An antibody Fv against an MJ1316 domain protein

The target, an MJ1316 RNA cyclic group end recognition domain-containing protein from Desulfurococcaceae: MGRKRGELENWLRRIVFGGFKNNYVIYIRYRTESDEILKPVPGELIIDLRTGYIYTHNEIIPLHRVEEIRDKNNRVLYKRVKNKG

The starting Fv: VH: EVQLQESGPSLVKPSQTLSLTCSVTGDSVTSIAWSWIRKFPGNKLEYMGYIGPSGSTYYHPSLKSRISITRDTSKNQYYLQLNSVTTEDTATYYCARGAYYYWGQGTSVTVSS VL: DIVLTQSPATLSVTPGDSVSLSCRASQSISDILHWYQQKSHESPRLLIKYASESLSGIPSRFSGSGSGTDFTLSINSVETEDFGMYFCQQGWSLPLTFGGGTKLEIK

In silico complex, binder last:
């Protein structure tokens, strides 16, 4: 039935199920050999959203790796509140 | 390891329906996106579409009126159906896991009278 | 649709040469550009993902660079098993598209 969702999940459901996937890009933490960078995941390449995970063509991405959501003009619309780890 | 094997006819007549099967081992057809890609004579590649974990599909706009991608989870297979073929549909057809990582061996299809 | 233009169409080299293959996108695609090799009678094989990320099992002589619209696949000291077709593919926008390919052939 109904349940509460956080701001991030609400954004992702809007993007994935709202009909405007091509308007948004999701940025995830991605480790290289020397650093951690933000990698873009275009909304058009998200094929499903399941409990705790984003499915793309090639990857299953846990939600905790999502740092930002931007529009196609590179404006930040959502940003993860950083906690000291 | 994941393995994909295409099967189906090698010759189809114009106006008929092309039907291909991809048999998958080493992974589930519900795990991620499963794609069809074709290579035309002259080495042009076209991404035709996919079926996703929930069964939702995406189709290339130029094919949308004639293409169908379906699956049978009990057989761990997914399928391409392309209606109303012409000689321009002559190509090697590949199934693939995701958009890029594991490709089948490909099956050559000629559309000819 | 995003058009990917590969050049040259054919590249004739002697084993041991180092070469660069070009892929240009009709609009910015960030770094979401993948490179494939297809040898005769084989399926395409992923060489480089996200413009520059190496893959396990791919010889280190293959490397990629670029961002935005201009991308390069480099092969340092070509070996005889490297001859074949090379394709780029963008993953930025649907429909996903491929370049027209570069044929790497023996001189």
């Amino acid at each position: 039935m109904g349940r509460k969702r956080g701001e991030l999940e609400n954004w992702l459901r809007r993007i994935v199920f709202g009909g405007f996937k091509n308007n948004y890009v999701i940025y995830i933490r991605y480790r290289t050999e020397s650093d951690e960078i933000l990698k873009p995941v275009p909304g058009e390449l998200i094929i499903d959203l399941r409990t705790g995970y984003i499915y793309t063509h090639n990857e299953i991405i846990p939600l905790h790796r999502v740092e930002e959501i931007r529009d196609k003009n590179n404006r930040v619309l959502y940003k993860r509140v950083k906690n000291k780890g | 390891e994941v393995q994909l094997q295409e099967s189906g006819p090698s010759l189809v007549k114009p106006s008929q329906t092309l039907s291909l099967t991809c048999s998958v081992t080493g992974d589930s057809v519900t795990s991620i996106a499963w794609s069809w890609i074709r290579k035309f004579p002259g080495n042009k590649l076209e991404y035709m579409g996919y079926i996703g974990p929930s069964g939702s599909t995406y189709y290339h706009p130029s094919l949308k009126s004639r293409i169908s991608i379906t699956r049978d989870t009990s057989k761990n297979q997914y399928y391409l159906q392309l209606n109303s073929v012409t000689t321009e549909d002559t190509a090697t057809y590949y199934c693939a896991r995701g958009a890029y990582y594991y490709w089948g061996q490909g099956t050559s299809v000629t559309v000819s009278s | 649709d995003i058009v990917l233009t590969q050049s040259p169409a054919t590249l004739s080299v002697t084993p041991g040469d180092s070469v660069s293959l070009s892929c240009r996108a009709s609009q910015s695609i960030s770094d979401i550009l993948h490179w494939y090799q297809q040898k005769s009678h084989e399926s395409p094989r992923l060489l480089i993902k996200y413009a520059s990320e190496s893959l396990s099992g791919i010889p280190s002589r293959f490397s990629g660079s670029g961002s935005g619209t201009d991308f390069t696949l480099s092969i340092n000291s070509v070996e005889t098993e490297d001859f074949g077709m090379y394709f780029c593919q963008q993953g930025w926008s649907l429909p996903l598209t491929f370049g027209g390919g570069t044929k790497l052939e023996i001189k």

The site ran across target strands carrying Tyr30, Lys39, Pro40, Pro42, Ile47, Arg50, Tyr55 and Glu59, a helical stretch with Glu44 and Leu45, and a loop with His57 and Asn58. VH covered Ile47, Arg50 and the region from Tyr55 to Glu59, while VL reached Tyr30, Glu59 and the stretch from Lys39 to Glu44. Binder residues are always marked VH or VL, and unmarked residues are the target's. Numbering is sequential along each chain.

All structures and outcomes here were computed, and none was measured. Each variant was built on the running best, initially the starting Fv, and compared with it.

Variant 1. VH Tyr100 to Arg came with VL Ser30 to Lys. The tyrosine had rested against Asn58, and the serine had grazed Pro40. The pair was expected to weaken binding greatly. No reliable pose emerged. Losing the ring may have mattered, as may adding positive charge near Lys39, but the effects could not be separated.

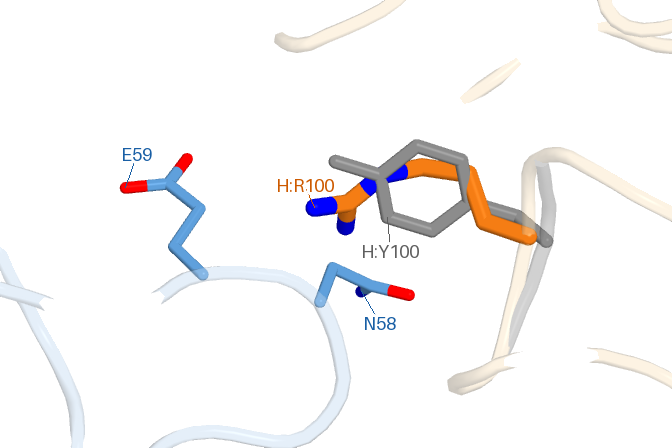
VH Tyr100 to Arg overlaid on the earlier pose near Asn58 and Glu59, with the old side chain gray, the new one orange and target residues blue. Only one of the repeated predictions is pictured each time, with dashes for its possible hydrogen bonds; the description keeps to bonds found in a majority of the models.

Variant 2. VH Ala33 to Val enlarged a residue lying against His57. The variant was predicted to associate far less readily than the running best, and its placement was uncertain. Valine adds two methyl groups close to the backbone, probably more than the space beside the histidine allowed.

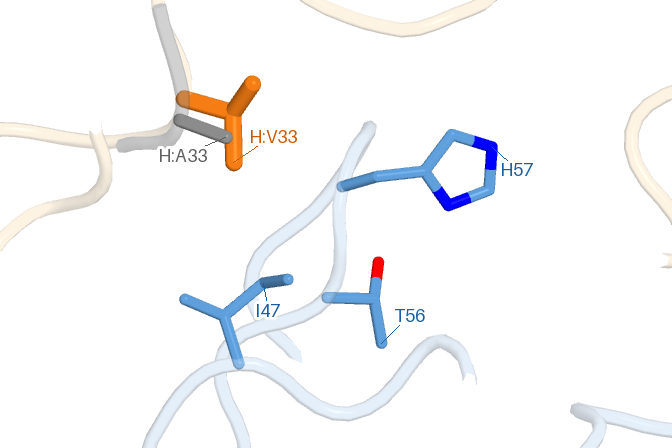
VH Ala33 to Val, with Ile47, Thr56 and His57.

Variant 3. VH Tyr100 to Phe removed the hydroxyl from the ring on Asn58, and VL Ser93 to Glu replaced a hydrogen-bond partner of Glu44. In the model this form performed far worse than the running best, without a dependable pose. Repulsion between the glutamates was a plausible cause, though the missing hydroxyl could also have counted.

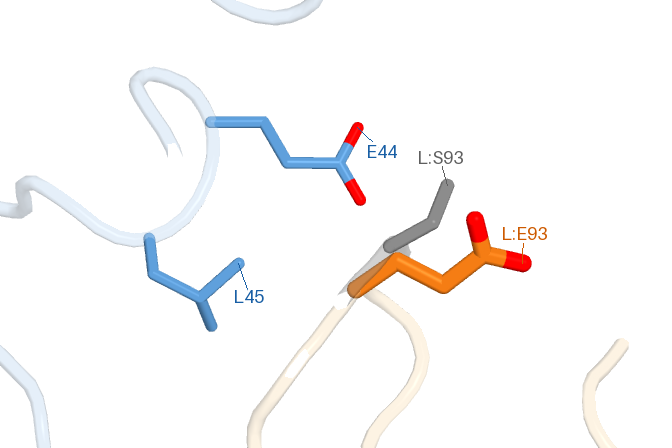
VL Ser93 to Glu, with Glu44 and Leu45.

Variant 4. VH Ile32 and VH Pro53 both went to Thr. The isoleucine had contacted Asn58 and Glu59; the proline had sat against Ile47 and Tyr55, its backbone hydrogen-bonded to Arg50. The prediction was a much worse binder, whose contacts could not be assigned. Both swaps made nonpolar contact surfaces more polar, and either could have been costly.

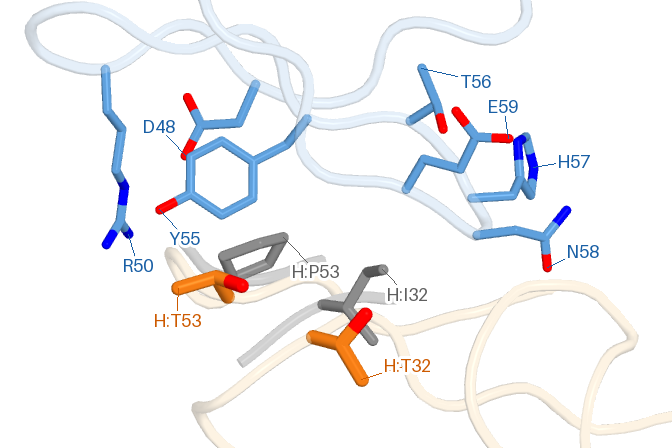
VH Pro53 to Thr and VH Ile32 to Thr overlaid on the earlier pose, near Arg50, Tyr55, Asn58 and Glu59.

Variant 5. VL Tyr50 to Gly was paired with VL Leu94 to Phe. The tyrosine had lain along Lys39 and hydrogen-bonded to Glu59, while the leucine had met Glu44 through packing and a backbone hydrogen bond. Predicted affinity fell far below the running best, and no convincing complex formed. Removing a bridging ring and adding bulk beside Glu44 were both possible causes.

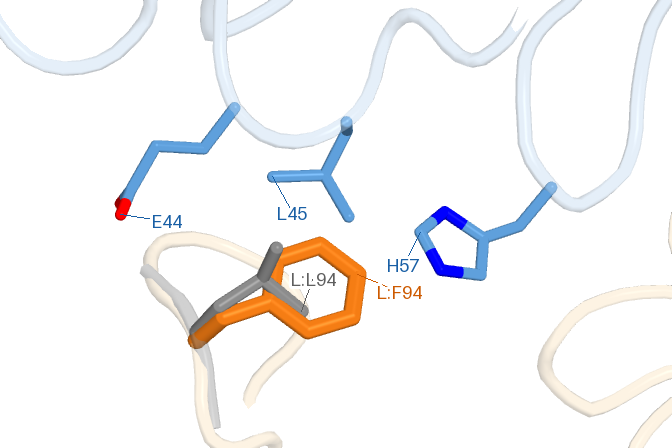
VL Leu94 to Phe overlaid on the earlier pose, with Glu44, Leu45 and His57.

Variant 6. VH Ala99 to Arg came with VL Glu53 to Met. The alanine had touched His57 and made a backbone hydrogen bond to Asn58. The glutamate had salt-bridged Lys39 and both packed and hydrogen-bonded with Tyr30. The computed result was a large setback, with the pose unresolved. Arginine may have crowded the target loop, and methionine could not supply the glutamate's charge.

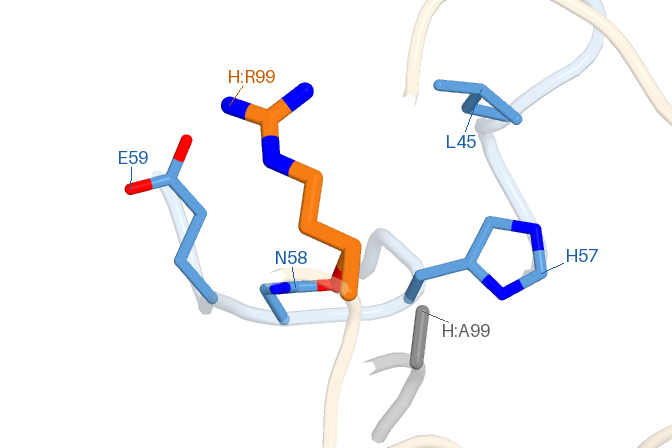
VH Ala99 to Arg, with Leu45, His57, Asn58 and Glu59.

Variant 7. VL Gly91 to Ala and VL Leu94 to Glu altered a glycine that skimmed Pro42 and Leu45 and the leucine on Glu44. Together they were expected to weaken binding severely. The model found no trustworthy arrangement. An acid beside Glu44 looked unfavorable, although the added methyl might also have strained the loop.

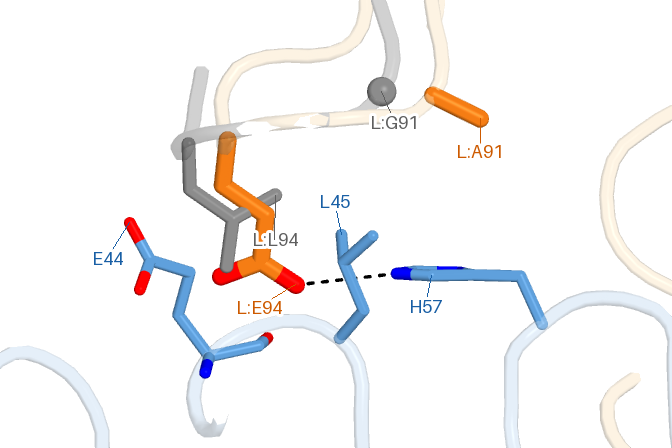
VL Leu94 to Glu and VL Gly91 to Ala, with Glu44, Leu45 and His57.

Variant 8. VL Gly91 to Phe and VL Ser93 to Leu put large nonpolar groups at the glycine near Pro42 and Leu45 and at the serine bonded to Glu44. Modelled association was much poorer than for the running best, and the docking was ambiguous. Leucine has no hydroxyl to offer Glu44, and the ring may not have fitted.

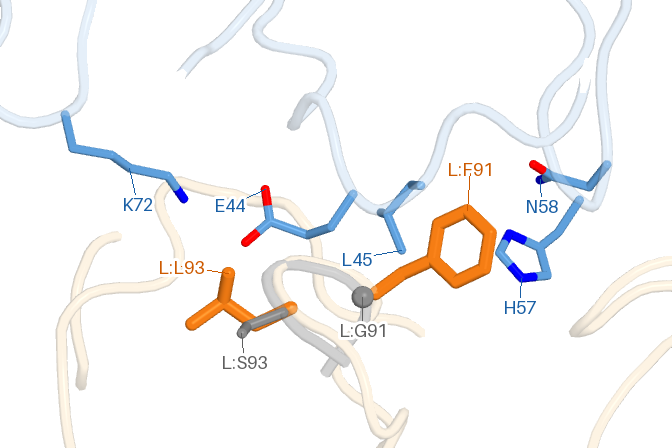
VL Gly91 to Phe and VL Ser93 to Leu, with Glu44, Leu45, His57 and Asn58.

Variant 9. VL Asp31 to Glu lengthened the acid that formed a salt bridge with Lys39. This form was predicted to perform on a par with the running best. The glutamate lay against Pro40 and the bridge was gone, so the new packing may have offset the loss. The swap was not kept.

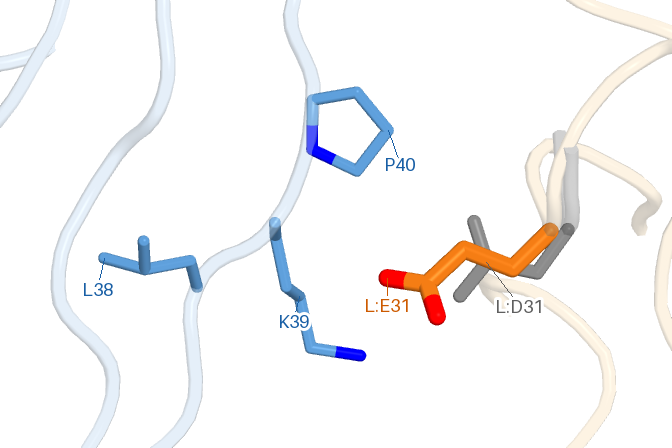
VL Asp31 to Glu, with Leu38, Lys39 and Pro40.

Variant 10. VL Trp92 to Tyr changed the aromatic covering Pro40 and Pro42. The calculation gave a far worse binder with no settled pose. Proline rings stack well on aromatic faces, and the broad indole presumably covered this pair better than a phenol could.

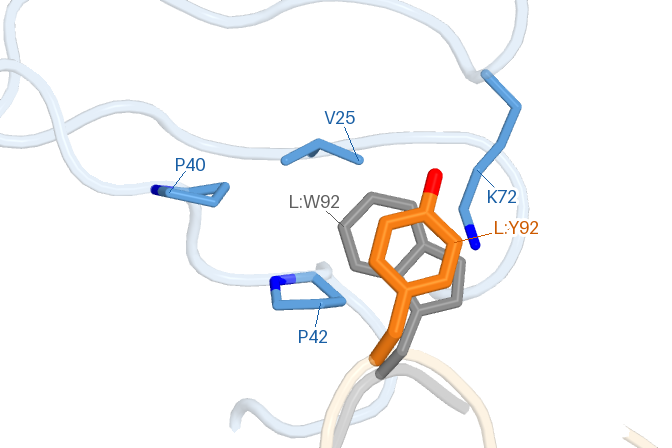
VL Trp92 to Tyr, with Val25, Pro40, Pro42 and Lys72.

Variant 11. VL Leu96 to His replaced a side chain only lightly touching Leu45 and His57. Computed affinity dropped steeply relative to the running best, and the new contacts were uncertain. Such light contact hardly explained the loss; the leucine may have supported the neighboring loops, as this position often does between VH and VL.

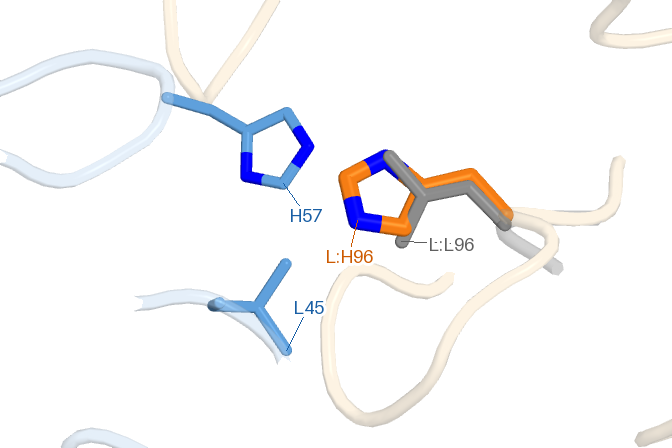
VL Leu96 to His overlaid on the earlier pose, with Leu45 and His57.

Variant 12. VL Leu94 to Met was a lone swap at the residue against Glu44. The predicted outcome was a major setback, lacking a credible pose. Methionine is similarly hydrophobic and retains the backbone donor, so leucine's branched shape probably mattered. That reading also fitted the earlier Phe and Glu variants.

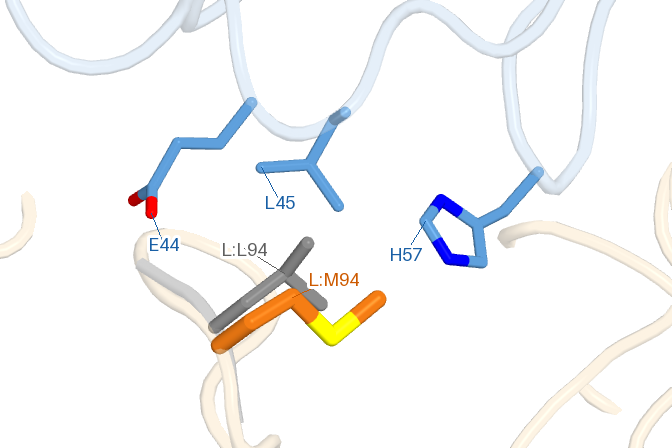
VL Leu94 to Met overlaid on the earlier pose, with Glu44, Leu45 and His57.

Variant 13. VL Leu96 to Thr shortened the residue bordering Leu45 and His57. It was expected to weaken binding sharply, and the complex was poorly defined. Taken with the histidine result, this suggested a need for leucine's nonpolar bulk.

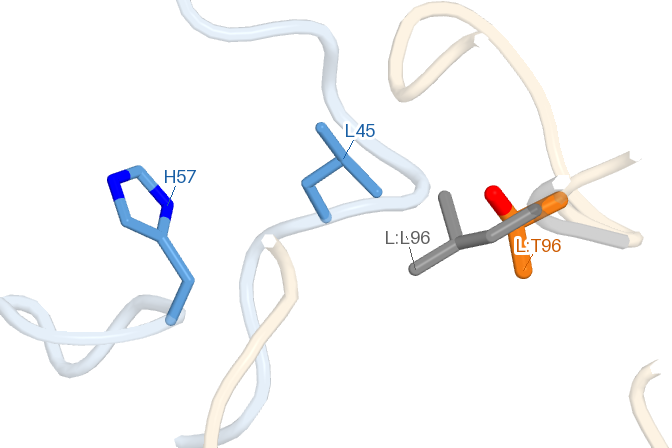
VL Leu96 to Thr, with Leu45 and His57.

Variant 14. VH Ser56 to Thr came with VH Arg97 to Tyr. The serine had brushed Ile47, and the arginine had made no consistent target contact. The variant was predicted to associate less readily than the running best. Its pose was unclear, and the old contacts offered little explanation, though an arginine at the base of CDR-H3 can shape that loop.

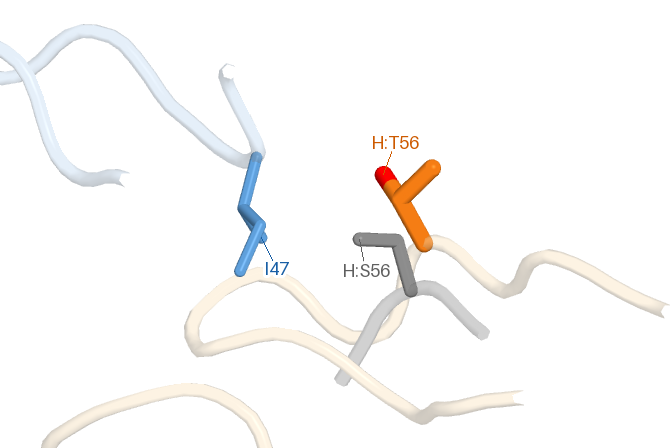
VH Ser56 to Thr, with Ile47.

Variant 15. VH Pro53 to Val changed the residue set against Ile47 and Tyr55 and backbone-bonded to Arg50. This form was modelled as performing worse than the running best, with no firm placement. Since valine is also nonpolar, proline's ring shape or backbone restraint seemed important, consistent with the earlier threonine variant.

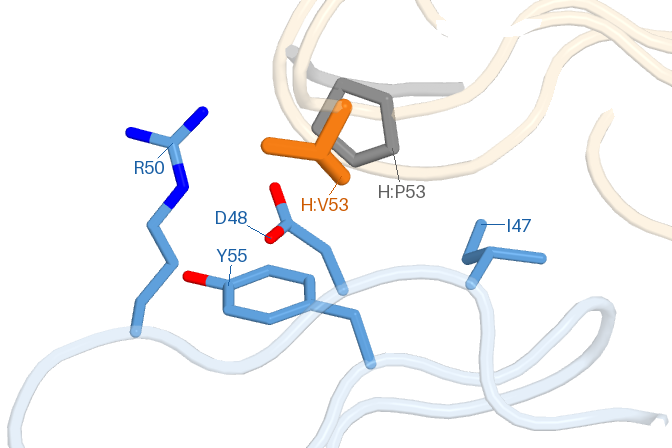
VH Pro53 to Val, with Ile47, Asp48, Arg50 and Tyr55.

Variant 16. VH Ala99 to Gly removed the methyl from the residue contacting His57 and backbone-bonded to Asn58. The prediction was a better binder, which became the running best. The glycine only grazed His57 and lost the bond to Asn58, but VH Tyr100 now hydrogen-bonded to that asparagine. Extra room or flexibility may have let the loop settle, in keeping with the poor result for the arginine variant.

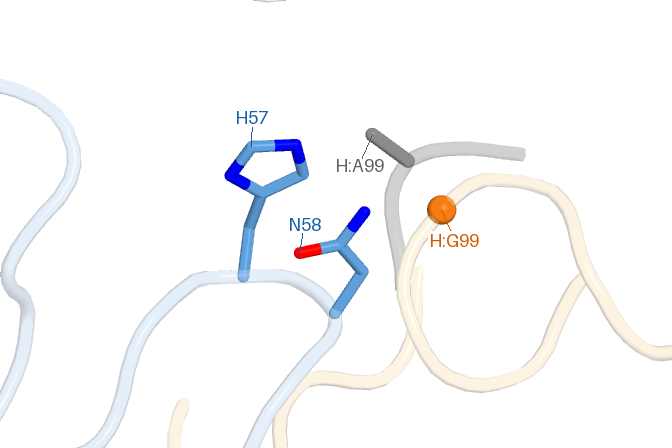
VH Ala99 to Gly, with His57 and Asn58.

Variant 17. VH Tyr100 to Thr and VL Ser93 to Asp were added to the VH Gly99 design. The tyrosine had packed and hydrogen-bonded with Asn58, and the serine had bonded to Glu44. Predicted affinity decreased greatly, and no pose could be trusted. Threonine lacked the ring's reach and aspartate faced a like charge, but neither was tested alone.

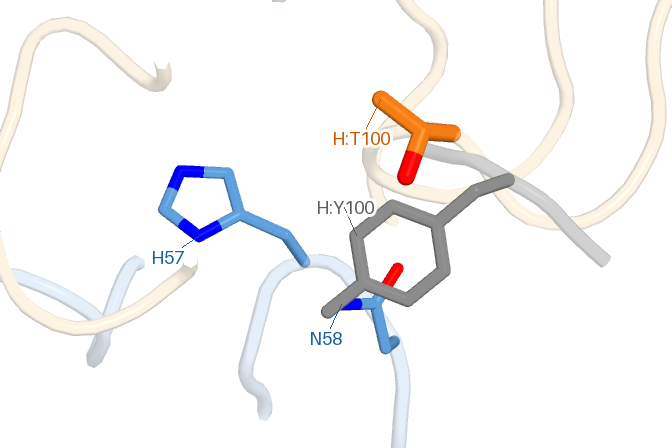
VH Tyr100 to Thr, with His57 and Asn58.

Variant 18. VH Ser54 to Gly came with VL Ile32 to Asn. The serine had lightly touched Asp48 and Arg50, and the isoleucine had lain on Pro40 and Pro42. The computed result was an improvement, and both swaps were kept. VH Gly54 made a backbone hydrogen bond to Asp48, perhaps through a turn that glycine adopts more easily. VL Asn32 left the prolines and just reached Leu45, while VL Leu94 lost the packing it had by then on Leu45. Neither swap could be credited separately.

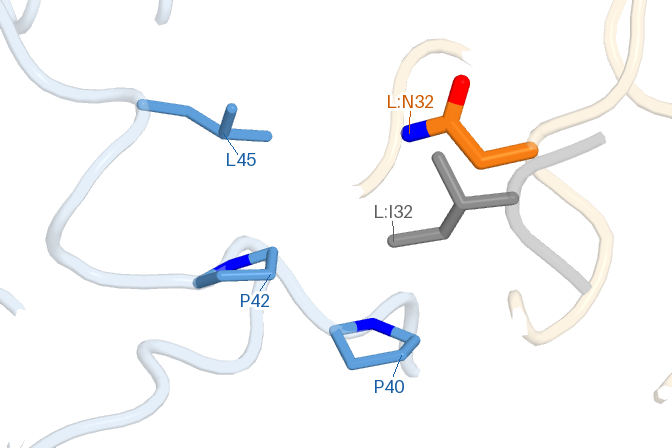
VL Ile32 to Asn, with Pro40, Pro42 and Leu45.

The best design overall carried VH Ser54 to Gly, VH Ala99 to Gly and VL Ile32 to Asn: VH: EVQLQESGPSLVKPSQTLSLTCSVTGDSVTSIAWSWIRKFPGNKLEYMGYIGPGGSTYYHPSLKSRISITRDTSKNQYYLQLNSVTTEDTATYYCARGGYYYWGQGTSVTVSS VL: DIVLTQSPATLSVTPGDSVSLSCRASQSISDNLHWYQQKSHESPRLLIKYASESLSGIPSRFSGSGSGTDFTLSINSVETEDFGMYFCQQGWSLPLTFGGGTKLEIK

It was predicted to bind far better than the start, with moderate confidence in the interface. VH Ile32 now rested on Ile60, VL Leu96 packed against His57, and VL Ser54 hydrogen-bonded to Glu33. VH Tyr100 was no longer among the main contacts.

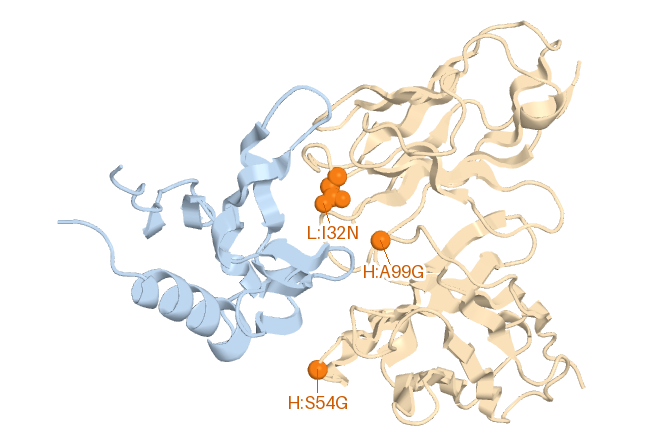
The final complex, with the target pale blue, the binder pale orange and the changed side chains as orange spheres.

For this target, the predictions favored a close fit around His57, with small VH Ala33, aromatic VH Tyr50 and nonpolar VL Leu96. They favored a broad indole at VL 92 over Pro40 and Pro42, proline at VH 53 against Ile47 and Tyr55, and leucine at VL 94 beside Glu44. Glycine was preferred at VH 99, and glycine at VH 54 with asparagine at VL 32 helped as a pair.

The polar contacts retained were VL Ser93 to Glu44, VL Tyr50 to Glu59, VL Glu53 to Tyr30 and VL Asp31 to Lys39. The last of these tolerated glutamate, while the others were changed only in pairs, so their individual weight remained uncertain. The predictions argued against added bulk near His57, polar replacements for VL Leu96 and, less directly, acids facing Glu44. Even conservative swaps at the nonpolar contacts were usually predicted to be costly.